Shaping an antibody against a fructose phosphotransferase subunit

The surface this antibody covered was a patch of strands flanked by helices and loops, where aromatic side chains lay among charged ones. It belonged to the fructose-specific phosphotransferase enzyme IIA component from Bacillota, and the binder was an Fv, a pair of heavy and light variable domains. All structures and outcomes here were computed, and none was tested experimentally.

Target sequence: MTDIIVATHGGLAEGMIDALELMIGKQENIWFLGLRHEDSIDTFIKRVDSFAADTDHDILFMTDLLGASPYNAAAQAIHHNRDKHVICVSGINLSMLVEAALKRNDMKLDELADYLVETGKQGIAKLSLNMERGGTL

Starting antibody: VH: QVQLVESGGGVVQPGGSLRLSCAASGFTSENDKEHWVRQVPGKGLEWVAIIKGTLGTKYYADSVQGRFTISRDNSKKTLFLRMNSLRAEDTAVYYCAKDRVRLETMAYWGQGTLVTVSS VL: DIQMTQSPSTLSASVGDRVTITCRASQGINNFLAWYQQKPGKAPKLLIYKASSLHSGVPSRFSGSGSGTEFTLTITSLQPEDFATYYCQQDKNLYTFGQGTKVEIK

Folding the sequences together gives this model.
Amino acid sequence: MTDIIVATHGGLAEGMIDALELMIGKQENIWFLGLRHEDSIDTFIKRVDSFAADTDHDILFMTDLLGASPYNAAAQAIHHNRDKHVICVSGINLSMLVEAALKRNDMKLDELADYLVETGKQGIAKLSLNMERGGTL
Amino acid sequence: QVQLVESGGGVVQPGGSLRLSCAASGFTSENDKEHWVRQVPGKGLEWVAIIKGTLGTKYYADSVQGRFTISRDNSKKTLFLRMNSLRAEDTAVYYCAKDRVRLETMAYWGQGTLVTVSS
Amino acid sequence: DIQMTQSPSTLSASVGDRVTITCRASQGINNFLAWYQQKPGKAPKLLIYKASSLHSGVPSRFSGSGSGTEFTLTITSLQPEDFATYYCQQDKNLYTFGQGTKVEIK
Repeated sequence: MTDIIVATHGGLAEGMIDALELMIGKQENIWFLGLRHEDSIDTFIKRVDSFAADTDHDILFMTDLLGASPYNAAAQAIHHNRDKHVICVSGINLSMLVEAALKRNDMKLDELADYLVETGKQGIAKLSLNMERGGTL
Repeated sequence: QVQLVESGGGVVQPGGSLRLSCAASGFTSENDKEHWVRQVPGKGLEWVAIIKGTLGTKYYADSVQGRFTISRDNSKKTLFLRMNSLRAEDTAVYYCAKDRVRLETMAYWGQGTLVTVSS
Repeated sequence: DIQMTQSPSTLSASVGDRVTITCRASQGINNFLAWYQQKPGKAPKLLIYKASSLHSGVPSRFSGSGSGTEFTLTITSLQPEDFATYYCQQDKNLYTFGQGTKVEIK
């Protein structure tokens, strides 16, 4: 079983999990951790690390900005949890979170991470006003 | 260890209002889910309302929607239930309950407080 | 709304008996099911979460099984302190309790 921990600035992680539940219903073992205005970075890192240590499951971190505090907290949690598989993907969008929730138990964690990076990119496009091929998959 | 203590129950007339409080002690988490659950004496359990997360997202049972408001004060670790337009069928013992992180269900319960709606 | 139906409503058993209580959901709830024990004048106590996981401090004679729409709570050797009412509860979509099963000791 793979836990998903969405770690972001502010309330973004919580909002993304709320949106996930609207789309595909309640999912087990998906959690959010937000860096709040009143947090010190050190307090946030310890909270992420402690939350990661509190399970024997493998962990997929999904973070917002590459190289920012949530990402760095996930990296530190990976370092501290070498007795289980812990991996991180950054740049979370809703397409990535939906696919992670649906596929996390059917794929190896490293393969899932690569798949999610591609899923995230494929969900981003500039809207075309020419709809001659509209309605395609 | 999490402990929950309800207060504010009592006798109120139909159409009246009442506010219940639930004091919590112990750990809190930003993933916390807090509930009100009620039980008519001699009957089964009925879920009433939830407040969850730091955004404070709220849901209500259909039977209380529009009349009851769940809220909390995180700085004082207190959960509230504001009950307006009370009816005889709202007579029950009201429990507060809290999920344990990673259980995703109601692991902690208070002792309950009795609300009686009668003329 | 997801409706939860327990059976039986009342069950009489002797100390040492194996007791089974069933709970049926009106639609699939995966493993989002909990079991609670309640004694008169007391708050409910969590026994089982995620259909089959034993809550800390609960005796191992309690077990849960099932997924989807059909679930069971089993007590493998009924003890005098197990005289109580038992409730199932789904948490797939909001929260719904079963109507309860009263276990009476013969």

Heavy-chain residues carry H:, light-chain residues carry L:, and target residues have no prefix. Numbering is sequential along each chain. Each step was made on the current lead, the best design up to then.

1. Changing H:serine 29 to aspartate appeared to favor predicted binding. The serine, in the first heavy-chain loop, had made no steady target contact, and the aspartate only grazed Phe51. So light a touch did not explain the gain, but this design became the current lead.

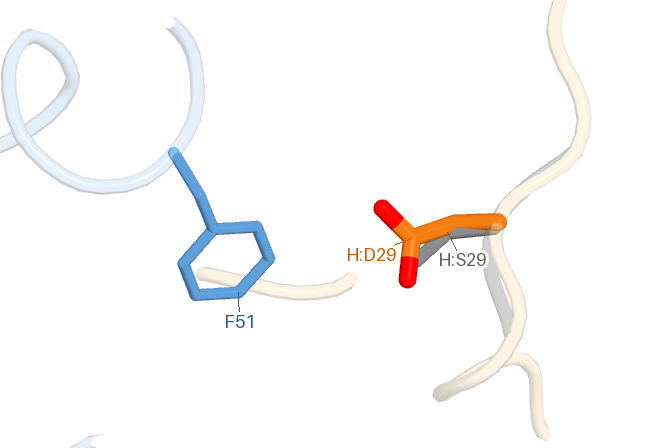
H:serine 29 to aspartate near Phe51, with the old side chain in gray, the new one in orange and target residues in blue. In every panel, a dashed line is a polar contact in that particular model; the discussion ignores those that don't recur across predictions.

2. H:glycine 53 to leucine was a large predicted setback. The glycine, in the second heavy-chain loop, had brushed Glu14 and Phe32, whereas leucine found no steady partner. Its neighbor H:Thr54 lost its hydrogen bonds to Glu14 and rested on Phe32, suggesting that the added bulk had distorted the loop. The glycine stayed.

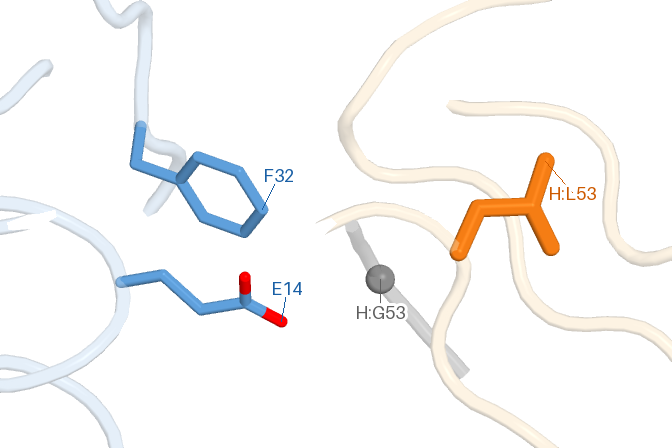
H:glycine 53 to leucine beside Glu14 and Phe32.

3. A variant combining H:glutamate 34 to methionine, H:leucine 55 to phenylalanine and L:aspartate 91 to serine was predicted to be the stronger binder. H:Phe55 kept the leucine's packing and backbone hydrogen bond with Glu14 and also covered Gly11 and Gly15. Lacking side chains, glycines can let a flat ring lie close to the backbone. L:Ser91 gave up a salt bridge to Lys26 but kept the backbone hydrogen bond, while H:34 made no steady contact in either form. No single change could be credited, and all three entered the current lead.

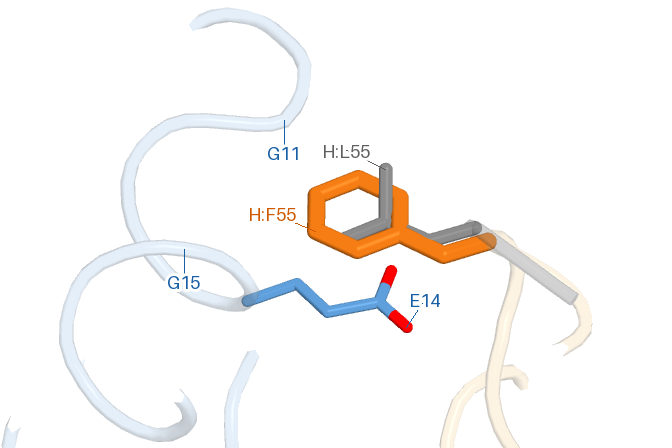
H:leucine 55 to phenylalanine with Gly11, Glu14 and Gly15.

4. With H:glycine 53 to threonine, H:phenylalanine 55 to isoleucine and H:arginine 102 to glutamate, the antibody was expected to bind far less readily. No reliable bound structure emerged. H:Arg102, in the third heavy-chain loop, had paired with Asp3 and lain against Trp31, Phe51, Asp54 and Thr55. A glutamate could be repelled by those aspartates, though the other changes might also have hurt. All were discarded.

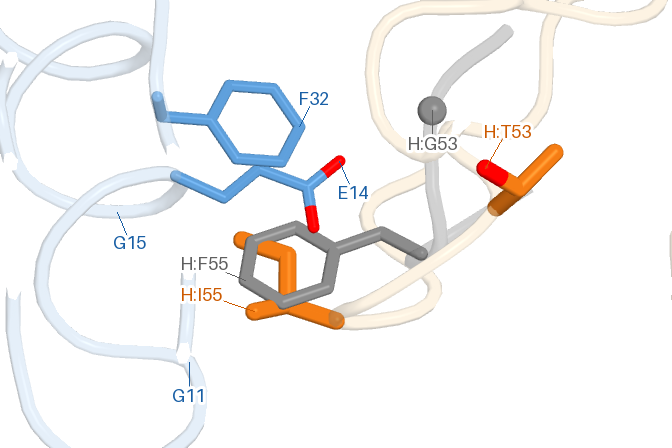
H:phenylalanine 55 to isoleucine and H:glycine 53 to threonine, with Gly11, Glu14, Gly15 and Phe32.

5. H:phenylalanine 55 to lysine seemed unfavorable to modelled binding and was dropped. Despite its opposite charge, lysine only skimmed Glu14 and left the glycines uncovered, while H:Lys52 lost its salt bridge to Glu21. A flexible, charged chain was apparently a poor substitute for the ring.

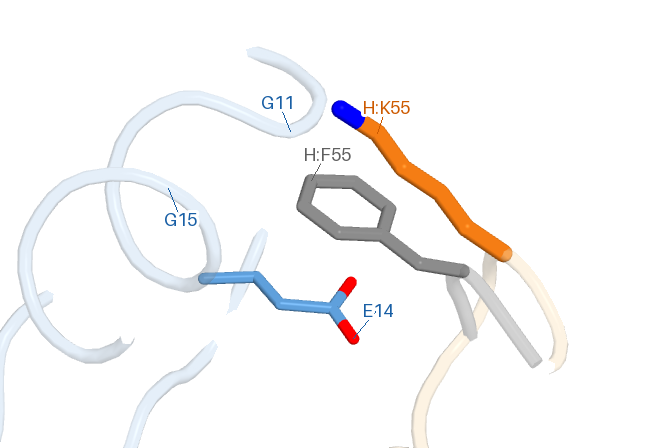
H:phenylalanine 55 to lysine near Gly11, Glu14 and Gly15.

6. L:phenylalanine 32 to threonine fell far behind the current lead in predicted binding. This ring in the first light-chain loop had spanned Lys26, Gln27 and Glu28, but threonine reached only Glu28. The heavy chain gained polar contacts with Asp18, Glu21 and Arg36 while losing packing on Gly11 and Trp31. The ring, which was retained, probably helped seat the whole antibody.

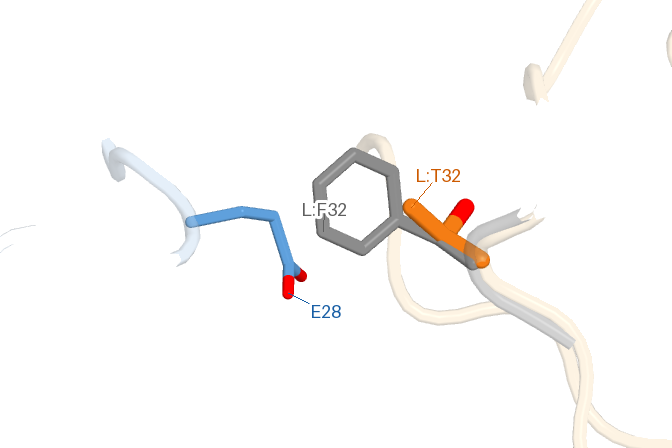
L:phenylalanine 32 to threonine at Glu28, with the old binder laid onto the new pose.

7. The L:serine 91 to glycine variant came out as a much weaker predicted binder, with no dependable pose. In the third light-chain loop, the serine had hydrogen-bonded to Lys26 through its backbone, as the aspartate had before it. Glycine has the same backbone atoms, so its extra flexibility may have been the problem. The serine stayed.

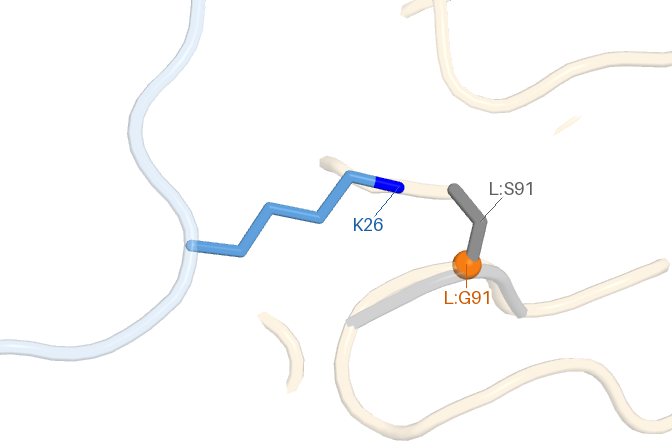
L:serine 91 to glycine near Lys26, with the variant laid onto the earlier design's pose.

8. With H:phenylalanine 55 to arginine, the complex was predicted to form far less readily. Arginine packed on Glu14 and made a new salt bridge to Asp18, but lost both glycine contacts and the backbone hydrogen bond. The charge pair apparently could not make up for that close fit, and the change was rejected.

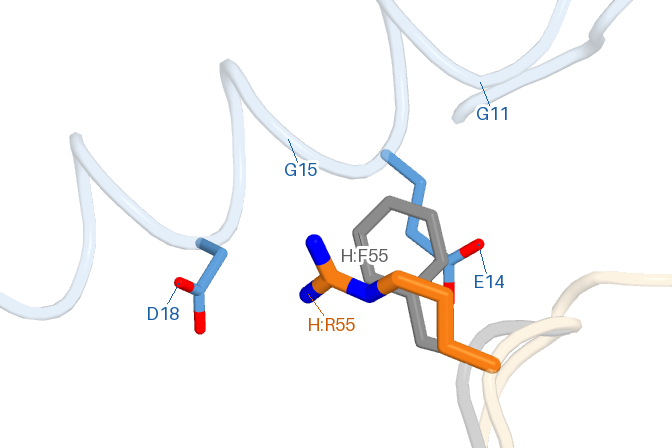
H:phenylalanine 55 to arginine among Gly11, Glu14, Gly15 and Asp18.

9. Together, H:lysine 52 to arginine, H:phenylalanine 55 to tryptophan and L:tyrosine 95 to arginine seemed strongly unfavorable to predicted binding. H:Trp55 preserved the ring's contacts, and H:Arg52 kept the Glu21 salt bridge while reaching Phe32 and the backbone of Ile30. However, L:Arg95 put a positive charge near Lys26, which the tyrosine had only brushed, and hydrogen bonds from H:Glu104 and L:Lys50 to Asn29 disappeared. Repulsion was a plausible but unisolated cause. None of the three was kept.

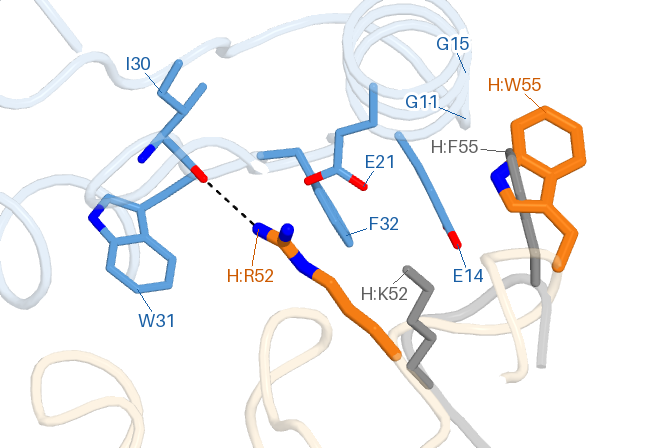
H:phenylalanine 55 to tryptophan and H:lysine 52 to arginine, with Gly11, Glu14, Gly15, Glu21, Ile30 and Phe32.

10. H:lysine 52 to aspartate, H:threonine 54 to leucine and L:phenylalanine 32 to asparagine made for a steep predicted decline. The antibody could not be placed with confidence. The changes put an acid where lysine had paired with Glu21, removed the hydroxyl from a residue bonded to Glu14 and Arg36, and took away the ring covering the Lys26 loop. Any of these could have mattered, and the current lead stood.

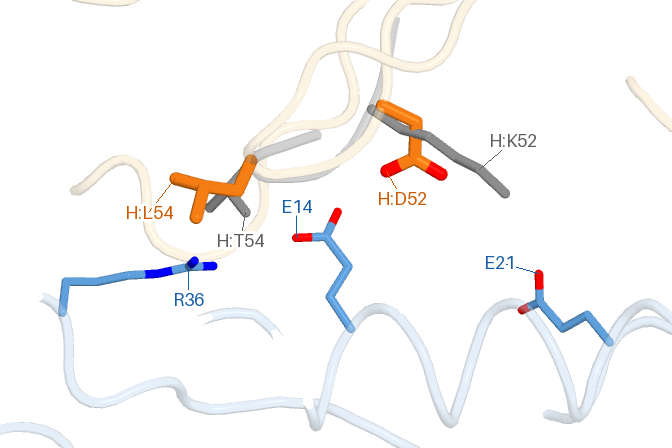
H:threonine 54 to leucine and H:lysine 52 to aspartate near Glu14, Glu21 and Arg36, laid onto the earlier design's pose.

11. The H:phenylalanine 55 to tyrosine variant was computed to bind much more weakly and was set aside. Tyrosine added a hydrogen bond to the Gly11 backbone and touched Gly10, but left Gly15. H:Thr54 also lost a hydrogen bond to Glu14. Accommodating one extra hydroxyl may have pulled the loop out of position.

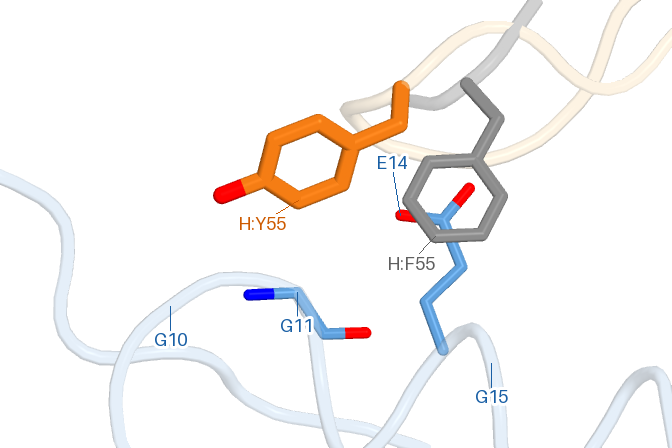
H:phenylalanine 55 to tyrosine with Gly10, Gly11, Glu14 and Gly15.

12. Given H:aspartate 29 to leucine, H:lysine 52 to tryptophan and L:lysine 50 to threonine, the antibody was expected to associate far less readily. No trustworthy pose was found. The lysines had supplied the salt bridge to Glu21 and a hydrogen bond to Asn29, respectively, and the aspartate had helped in step 1. The blame could not be divided, and nothing was carried forward.

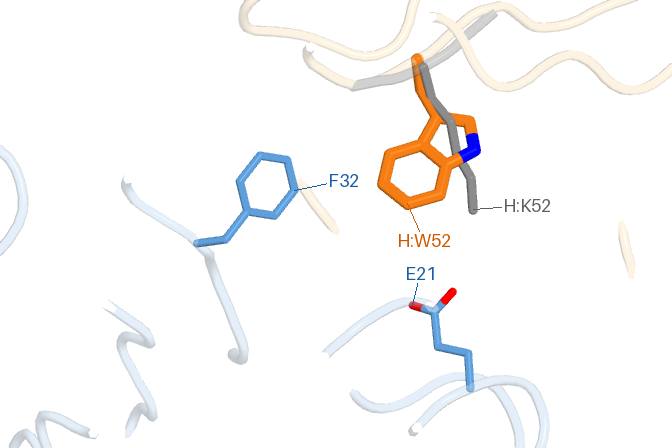
H:lysine 52 to tryptophan near Glu21 and Phe32, laid onto the earlier design's pose.

13. H:threonine 54 to glutamate appeared highly unfavorable to modelled binding. Glutamate formed a salt bridge with Arg36 and kept the backbone bond to Glu14, but lost the side-chain one. Although H:Thr57 gained bonds to Glu14, H:Phe55 slid from Gly15 toward Gly10. The longer side chain seemed to displace the loop, so threonine remained.

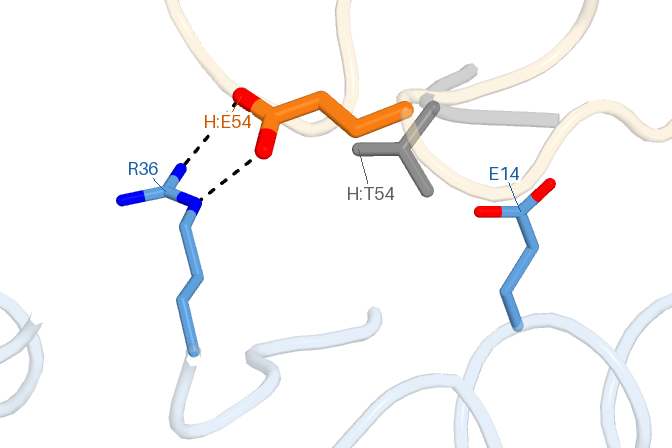
H:threonine 54 to glutamate with Glu14 and Arg36.

14. H:valine 101 to proline was a sharp predicted regression and was not adopted. Valine had nestled against Trp31 and Phe51, whereas proline only grazed Trp31, and neighboring H:Arg102 lost contact with Asp54. Proline's rigid backbone probably kept the third heavy-chain loop from fitting this aromatic patch.

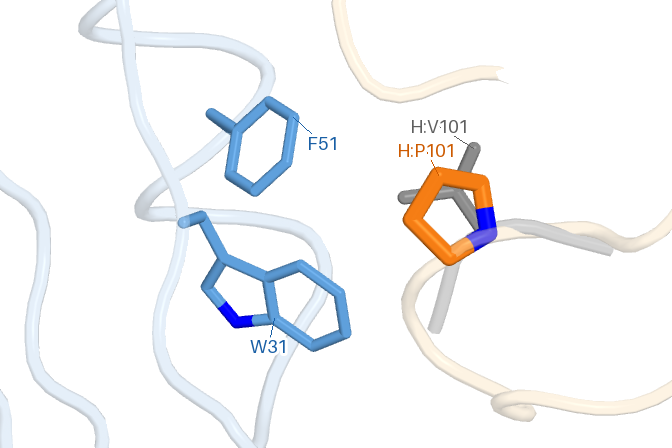
H:valine 101 to proline beside Trp31 and Phe51.

15. The H:threonine 54 to phenylalanine variant was a far weaker binder by prediction. The ring packed widely, on Gly10, Gly11, Glu14, Gly34 and Arg36, but only backbone hydrogen bonds survived at this position. H:Phe55 again left Gly15, and H:Lys52 lost Glu21. As with glutamate, a larger residue seemed to gain contacts at its neighbors' expense, and it was not kept.

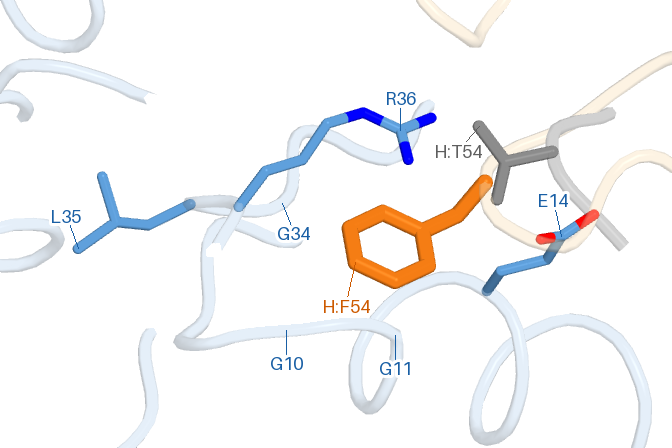
H:threonine 54 to phenylalanine among Gly10, Gly11, Glu14, Gly34, Leu35 and Arg36.

The best design overall came from step 3 and carried H:Asp29, H:Met34, H:Phe55 and L:Ser91. It was predicted to bind far better than the start, with a confidently modelled interface.

Final antibody: VH: QVQLVESGGGVVQPGGSLRLSCAASGFTDENDKMHWVRQVPGKGLEWVAIIKGTFGTKYYADSVQGRFTISRDNSKKTLFLRMNSLRAEDTAVYYCAKDRVRLETMAYWGQGTLVTVSS VL: DIQMTQSPSTLSASVGDRVTITCRASQGINNFLAWYQQKPGKAPKLLIYKASSLHSGVPSRFSGSGSGTEFTLTITSLQPEDFATYYCQQSKNLYTFGQGTKVEIK

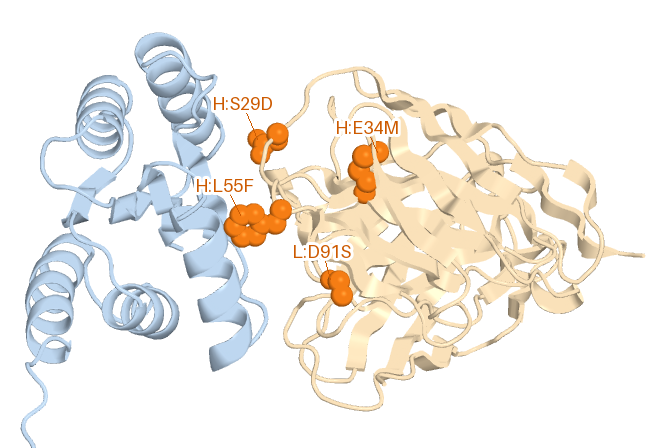
The whole final complex, with the target in pale blue, the binder in pale orange and side chains that differ from the start as orange spheres.

For this target, the predictions favored phenylalanine at H:55 over Gly11, Glu14 and Gly15, supported by glycine at H:53 and a small, hydrogen-bonding threonine at H:54. They also favored a compact hydrophobic valine at H:101 against Trp31 and Phe51, a broad ring at L:32 over the Lys26 loop, serine over glycine at L:91, and aspartate over serine at H:29.

Other contacts were never tested alone. H:Glu30 and H:Asn31 held the strand from Trp31 to Gly34, H:Glu104, L:Asn31 and L:Lys50 engaged Glu28 and Asn29, and the positive H:Lys52 and H:Arg102 met Glu21 and Asp3. The predictions argued against bulk at H:53 or H:54, a positive charge or hydroxyl at H:55, proline at H:101 and, less certainly, a positive charge beside Lys26. They favored preserving the existing fit over adding a salt bridge or hydrogen bond that disturbed it.